Engineer: What is the target, and where is its site?

Analyst: It is an Acb2/Tad1 hairpin domain-containing protein from Candidatus Saccharibacteria. The site is largely helical, mixing nonpolar and charged side chains. All structures and binding outcomes here are computed, not measured.

Engineer: The target sequence is: MKIKFQTGGTATTERNGVFIEDLLIVAYAKLAGYNRELPCRENSVALTKIEEAIMWLANRKAEREARGVYGTEKR

The starting binder, a nanobody numbered sequentially along its chain, is: QVQLQESGGGLVQPGGSLRLSCAASGDISRLLMMGWYRQSPGKQRELVATIFFTGNTHHVYSVKGRFTISRENAKNAWYLQMNSLKPEDTGVYYCHALDFGAEQSWGQGTQVTVSS

Co-folded model of the target and the binder:
């Protein structure tokens, strides 16, 4: 399996791949489904850590949107 | 796919409060993430808050401490309590859901206007 990540900012480049957030969402959905069928502590903790990662990336995106730089390659 | 309908928008003075509701057509225990987005004129739709199926919540920095997301599984609904409203909060607010298959659903939007 090959995964193609977005190259170039979405403000200046067409969508050509996935973001790290997309992979986190897919992993979260899949692991959540497994843990719903057969709950275990390790999966439950892992889900919480993925949620935290999603939250942090969402904070960064929101901060960049507030500065008008989201979708560019600026810091 | 779940159908979503917002309510509770309106016109309010700065410093005021509103409570938005999102009614879902199906069982929200089948949803992975439930959230609120907003779109101001001339801007892109932006995240406001999310509640995960685990019950954990996330609020973006610009609304943290003023807005609170919550849900009622028994009513198949989630809410956004908006306090200390500012003119910058003006926009169309959309509820959003993601299911365990990573499929998204959106409401039609409700207008929130914060003006003196």
């Amino acid at each position: 399996m090959k995964i193609k990540f977005q190259t170039g900012g979405t403000a200046t480049t067409e969508r050509n791949g996935v973001f790290i957030e997309d992979l986190l969402i897919v992993a979260y959905a899949k692991l959540a489904g497994y843990n719903r069928e057969l709950p275990c502590r390790e999966n439950s903790v892992a889900l919480t850590k993925i949620e935290e990662a999603i939250m942090w990336l969402a904070n960064r995106k929101a901060e960049r949107e507030a500065r008008g730089v989201y979708g560019t390659e600026k810091r | 796919q779940v159908q979503l309908q917002e309510s509770g928008g309106g016109l309010v003075q700065p410093g005021g409060s509103l409570r938005l509701s999102c009614a879902a057509s199906g069982d929200i225990s089948r949803l992975l993430m439930m959230g609120w987005y907003r779109q101001s004129p001339g801007k892109q739709r932006e995240l406001v808050a999310t509640i995960f199926f685990t019950g954990n919540t996330h609020h973006v920095y610009s609304v943290k401490g003023r807005f609170t997301i919550s849900r009622e599984n028994a009513k198949n609904a989630w809410y956004l309590q908006m306090n200390s409203l500012k003119p910058e909060d003006t926009g169309v607010y959309y509820c959003h859901a993601l299911d365990f298959g990573a499929e998204q659903s959106w409401g039609q939007g409700t207008q929130v206007t914060v003006s003196s």

Binder Arg30, in CDR1, only grazes target Arg36. What does R30S do to affinity?

Analyst: It is predicted to raise it, so this mutant becomes the current lead. Serine still grazes Arg36, and binder His58 gains packing against target Asn59. Removing a positive charge near Arg36 probably eases repulsion.

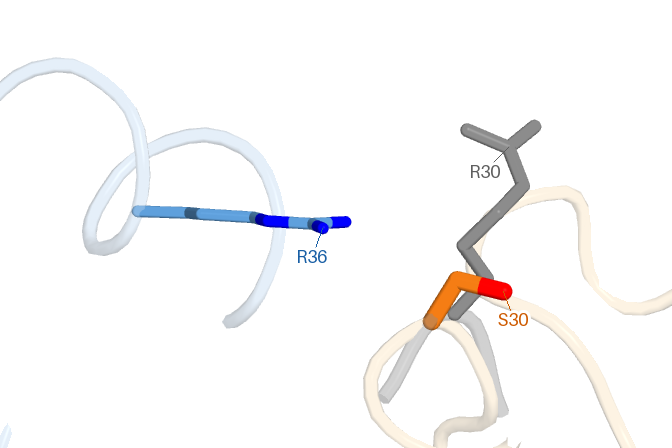
R30S beside target Arg36, with the old side chain gray, the new one orange and target residues blue. Throughout, dashed lines are the polar contacts of just the one model drawn; only those that persist from model to model count as bonds in the text.

Engineer: Binder Leu32 and Met33 in CDR1 and Leu98 in CDR3 together cover target Ile25, Tyr28 and Ala29. How does L32Y/M33E/L98F affect complex formation?

Analyst: It is predicted to be strongly disfavoured, with no reliable pose. Two rings and a charge may overload this nonpolar patch, but their effects can't be separated.

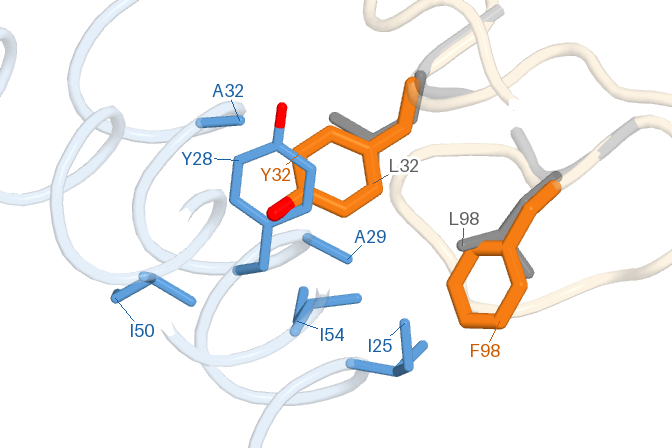
L32Y and L98F overlaid on the earlier pose, near target Ile25, Tyr28 and Ala29.

Engineer: Binder Phe52, in CDR2, rests against target Tyr28, Glu51, Ile54 and Met55. Does F52I make a better or worse binder?

Analyst: A far worse one, by prediction, with no dependable placement. Branched isoleucine presumably can't reproduce the ring's broad contact in this setting.

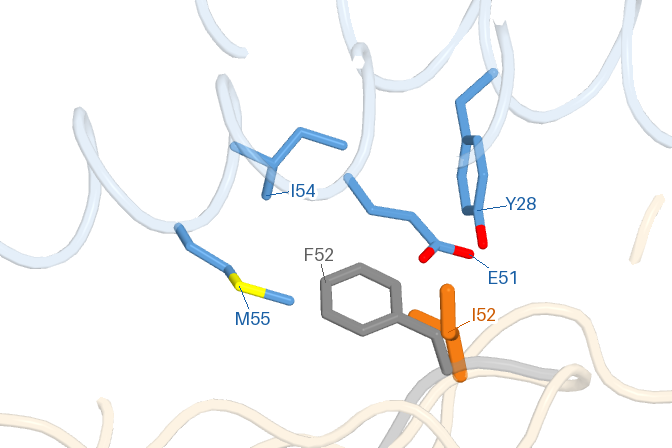
F52I overlaid on the earlier pose, with target Tyr28, Glu51, Ile54 and Met55.

Engineer: Binder Ser30 brushes target Arg36. Does S30G improve on the current lead?

Analyst: No, predicted binding declines. Glycine makes no steady contact and binder His58 loses its packing on target Asn59, although binder Leu32 and Phe53 gain contacts. Glycine also avoids arginine's charge, but may leave CDR1 too flexible.

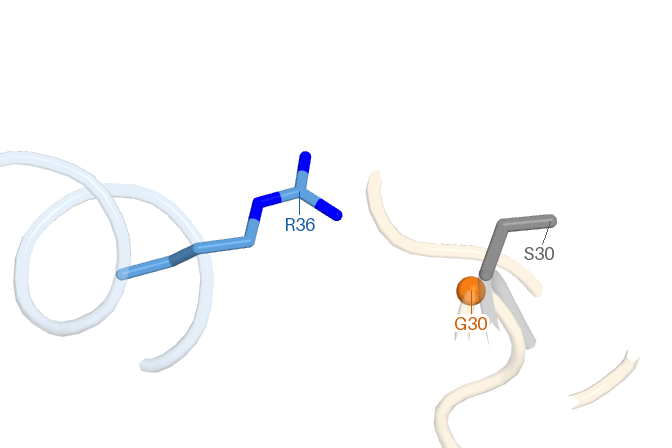
S30G near target Arg36.

Engineer: Binder Phe100, in CDR3, lies against target Ala32, Gly33 and Arg36. Would F100L bind less well?

Analyst: No, it is expected to bind better, and joins R30S in the current lead. Leucine keeps the Ala32 and Arg36 contacts. The backbone of binder Ser29 now hydrogen-bonds to Arg36, while binder Leu32 reaches target Ala32 and binder Phe53 reaches target Leu47. The smaller side chain may let neighbouring loops settle closer.

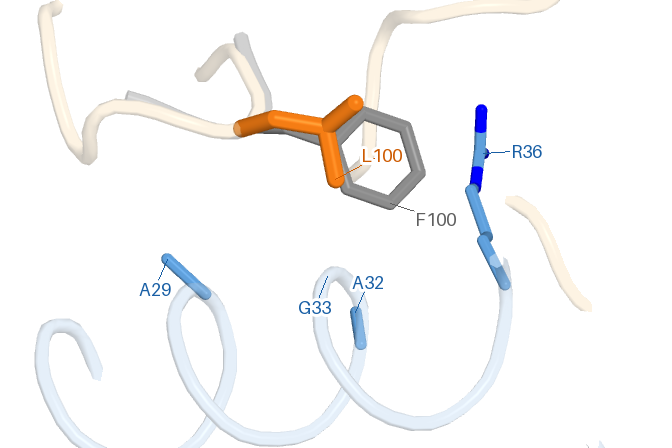
F100L with target Ala29, Ala32, Gly33 and Arg36.

Engineer: Binder Ser29 makes that backbone bond, Phe52 holds its usual patch, and Ala102 skims target Ala29. How do you rate S29R/F52I/A102G?

Analyst: Most likely very harmful to predicted binding, and no credible pose emerges. F52I was already damaging alone, so this says little about the other replacements.

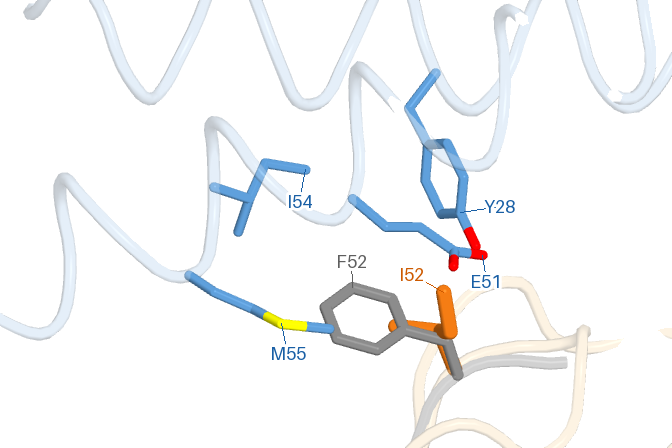
F52I overlaid on the earlier pose, among target Tyr28, Glu51, Ile54 and Met55.

Engineer: Binder Phe52 still contacts target Tyr28, Glu51, Ile54 and Met55. What does F52N do to affinity?

Analyst: It sharply reduces predicted affinity, leaving the pose uncertain. With the surrounding residues unchanged, a small amide apparently can't make up for the lost packing.

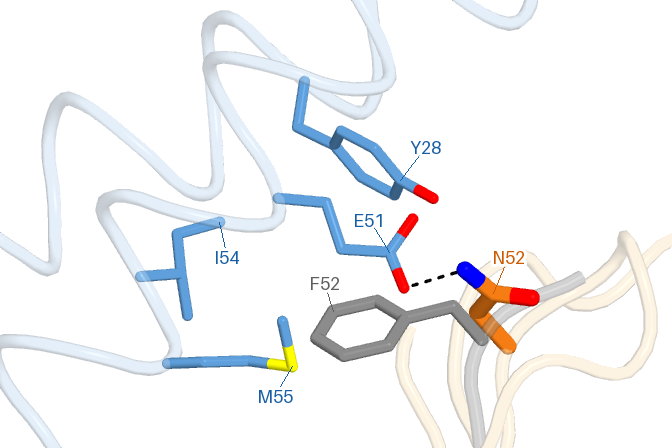
F52N with target Tyr28, Glu51, Ile54 and Met55.

Engineer: Binder Phe53, in CDR2, meets target Tyr28, Ala32 and Leu47. Binder Ser30 and Thr57 graze target Arg36 and Met55, respectively. What does S30G/F53I/T57D do to complex formation?

Analyst: It is predicted to be disfavoured. Ile53 only skims target Tyr28 and Arg36, Gly30 still grazes Arg36, and Asp57 has no steady partner. The binder's framework gains contacts with target Glu65 and Tyr70, but binder Ser29 and His58 lose hydrogen bonds. Thinner packing may contribute, though S30G was also unfavourable alone.

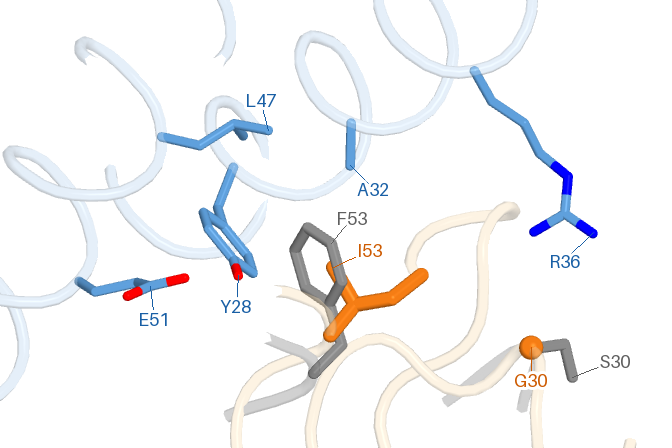
F53I and S30G with target Tyr28, Ala32, Arg36 and Leu47.

Engineer: Binder Thr57 brushes target Met55, while binder His58 packs there and hydrogen-bonds to target Asn59. Binder Leu98 touches target Ile25. Is T57M/H58N/L98K a better or worse binder?

Analyst: Much worse, the predictions say, with no trustworthy pose. Shortening His58 or putting a charge against Ile25 could each be responsible.

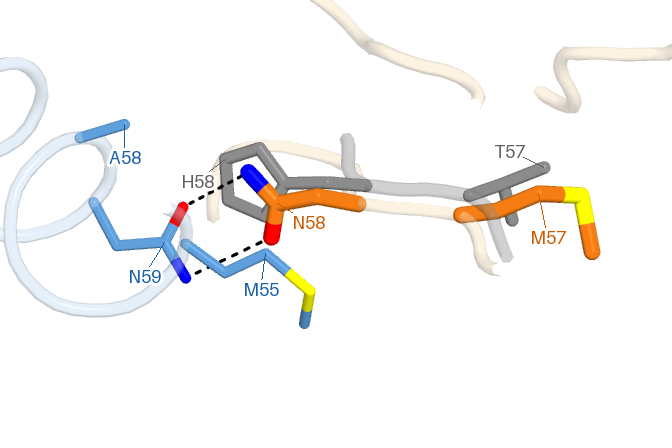
H58N and T57M near target Met55, Ala58 and Asn59.

Engineer: Binder Leu31, in CDR1, has only glancing contact with target Arg36. Does L31I improve binding?

Analyst: No, predicted binding is on a par, and the current lead stays. Isoleucine is equally peripheral, which probably explains the tolerance. Binder Ala102 gains target Val26, while binder Met33 loses target Tyr28.

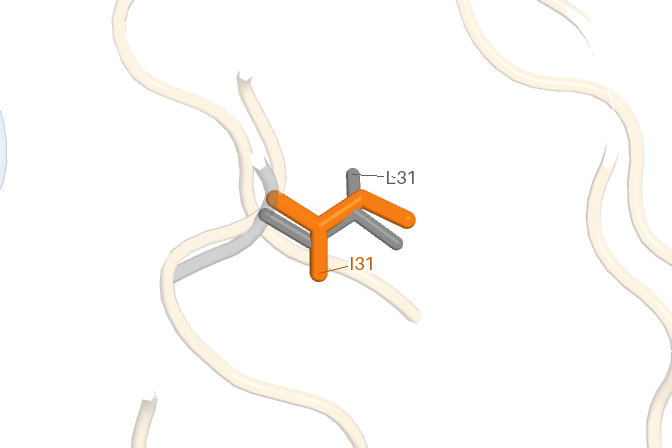
L31I, with no target residue close enough to be drawn.

Engineer: Binder Phe53 sits against target Tyr28, Ala32 and Leu47. Would F53E bind less well?

Analyst: Yes, it is expected to. Glutamate forms a salt bridge with target Arg36 but gives up the ring's packing. Target Ile54 trades binder Phe52 for Met33, and binder Ala102 reaches target Val26. In this setting, the charge pair seems not to repay the lost nonpolar contact.

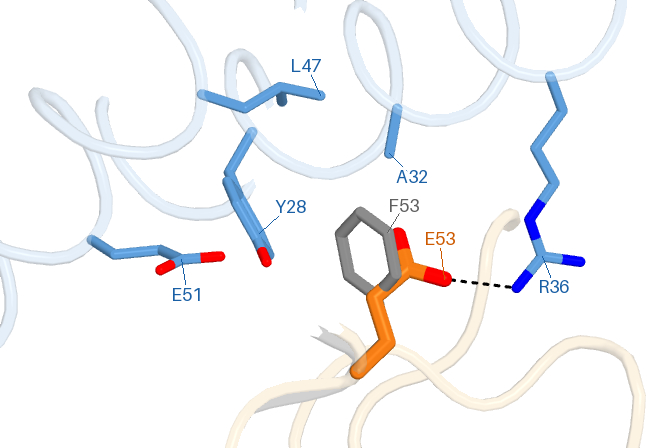
F53E with target Tyr28, Ala32, Arg36 and Leu47.

Engineer: Binder Asn56, in CDR2, hydrogen-bonds to target Glu51. How do you rate N56S?

Analyst: Most likely very harmful to modelled binding. Serine hardly reaches Glu51, binder Thr54 stops packing on it, and binder Phe52 loses target Ile54. Binder Gln44 does gain target Tyr70, but serine is probably too short to anchor CDR2 in this pose.

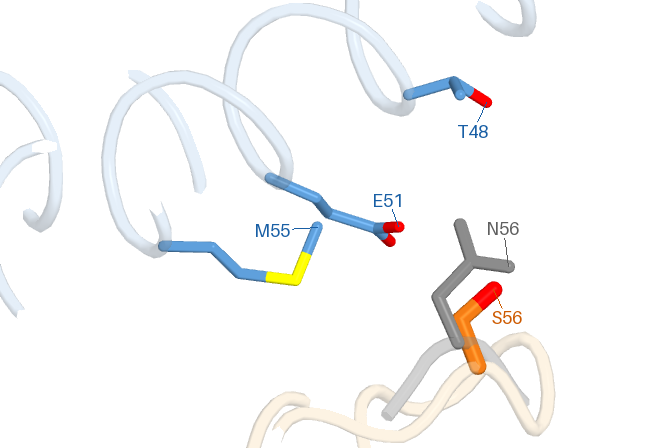
N56S with target Thr48, Glu51 and Met55.

Engineer: Binder Phe52 and Phe53 together span target Tyr28, Ala32, Leu47, Glu51, Ile54 and Met55, and binder Asp99 skims target Ala29. What does F52N/F53E/D99S do to affinity?

Analyst: It is predicted to raise it, and all three replacements enter the current lead. The pose shifts. Asn52 hydrogen-bonds to target Glu51, Glu53 forms a salt bridge with target Arg36, and Ser99 still skims Ala29. The backbones of binder Leu31 and Gln44 gain bonds to target Arg36 and Glu65, respectively. Binder Leu32, Met33 and Thr54 each give up some contact.

F52N and F53E were each unfavourable alone, so the gain seems to depend on context. Losing both rings may allow a placement that suits polar partners. D99S is never tried alone, so its share is unknown.

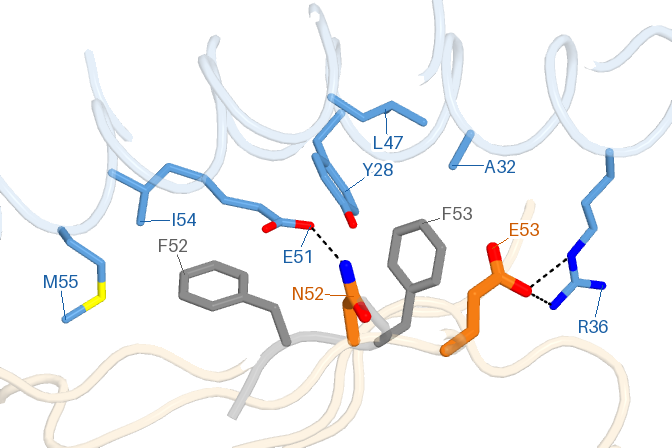
F52N and F53E with target Tyr28, Arg36, Glu51 and Met55.

Engineer: Binder Glu53 now pairs with target Arg36. How does E53W affect complex formation?

Analyst: It is predicted to be heavily disfavoured, with no settled pose. Phenylalanine suited the earlier arrangement, but this one probably relies on the salt bridge or lacks room for tryptophan.

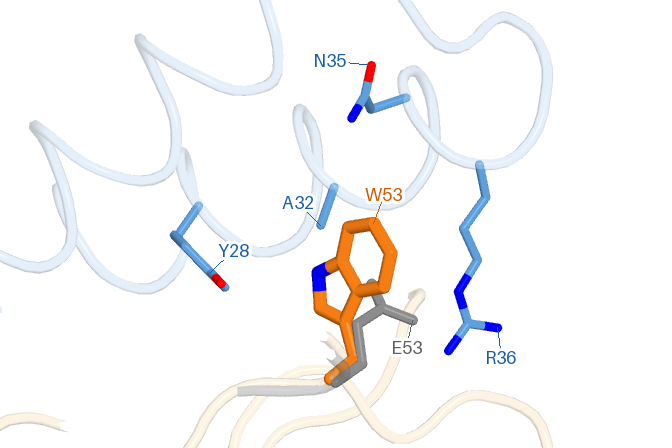
E53W overlaid on the earlier pose, with target Tyr28, Ala32, Asn35 and Arg36.

Engineer: Binder Leu32 covers target Ala29 and Ala32, binder Glu53 holds the salt bridge, and binder Asn56 now only grazes target Thr48 and Glu51. Is L32I/E53A/N56Y a better or worse binder?

Analyst: A far worse one in the predictions, without a convincing pose. Losing the salt bridge is a plausible cause, though either other replacement could contribute.

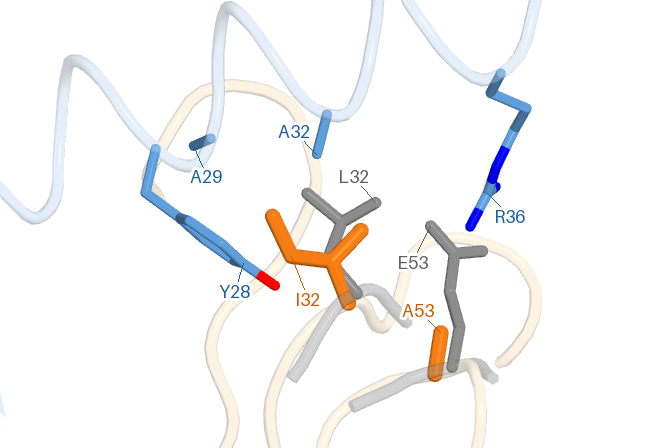
L32I and E53A with target Tyr28, Ala29, Ala32 and Arg36.

Engineer: Binder Leu31, through its backbone, and Glu53 both engage target Arg36, and binder Met33 contacts target Tyr28. Does L31I/M33Y/E53Y improve on the current lead?

Analyst: No, predicted binding declines steeply, and no reliable pose remains. L31I was neutral earlier, so suspicion falls on the tyrosines, which add bulk and remove the charge at position 53.

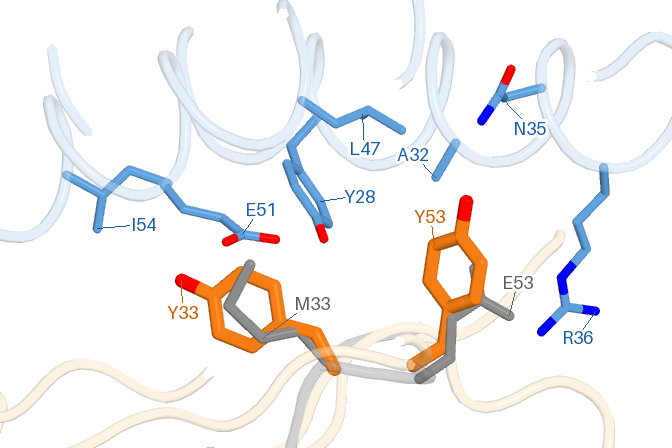
E53Y and M33Y overlaid on the earlier pose, near target Tyr28, Arg36 and Ile54.

Engineer: Which design comes out best overall?

Analyst: The one carrying R30S/F52N/F53E/D99S/F100L. It is predicted to bind far better than the start, with moderate confidence in its interface.

Its sequence is: QVQLQESGGGLVQPGGSLRLSCAASGDISSLLMMGWYRQSPGKQRELVATINETGNTHHVYSVKGRFTISRENAKNAWYLQMNSLKPEDTGVYYCHALSLGAEQSWGQGTQVTVSS

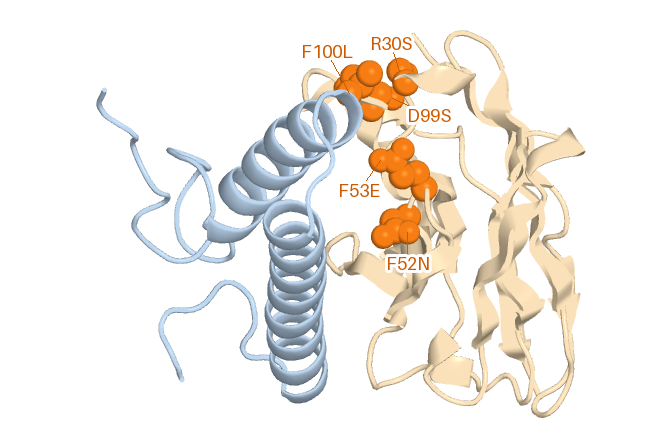
The final complex, with the target pale blue, the binder pale orange and side chains that differ from the start as orange spheres.

Engineer: So what does this target want from a binder?

Analyst: The predictions favour polar partners for target Arg36 and Glu51, with nonpolar packing alongside. Arg36 takes an acidic side chain at binder position 53, backbone bonds from 29 and 31, and leucine at 100, with serine preferred to arginine or glycine at nearby 30. Glu51 takes hydrogen bonds from binder Asn52 and His58.

Binder Leu32, Met33 and Leu98 cover the patch around target Ile25, Tyr28 and Ala29. Binder framework residues Leu47 and Val60 cover target Met55, and framework backbone bonds reach target Asn59, Lys61 and Glu65.

The predictions favour treating binder positions 52 and 53 together: either both phenylalanines with Asn56 or, better, asparagine and glutamate alongside Ser99. They argue against changing just one of the pair, and against removing the acid once it is established. More tentatively, since those replacements came in groups, they discourage extra bulk or charge at 32, 33 and 98.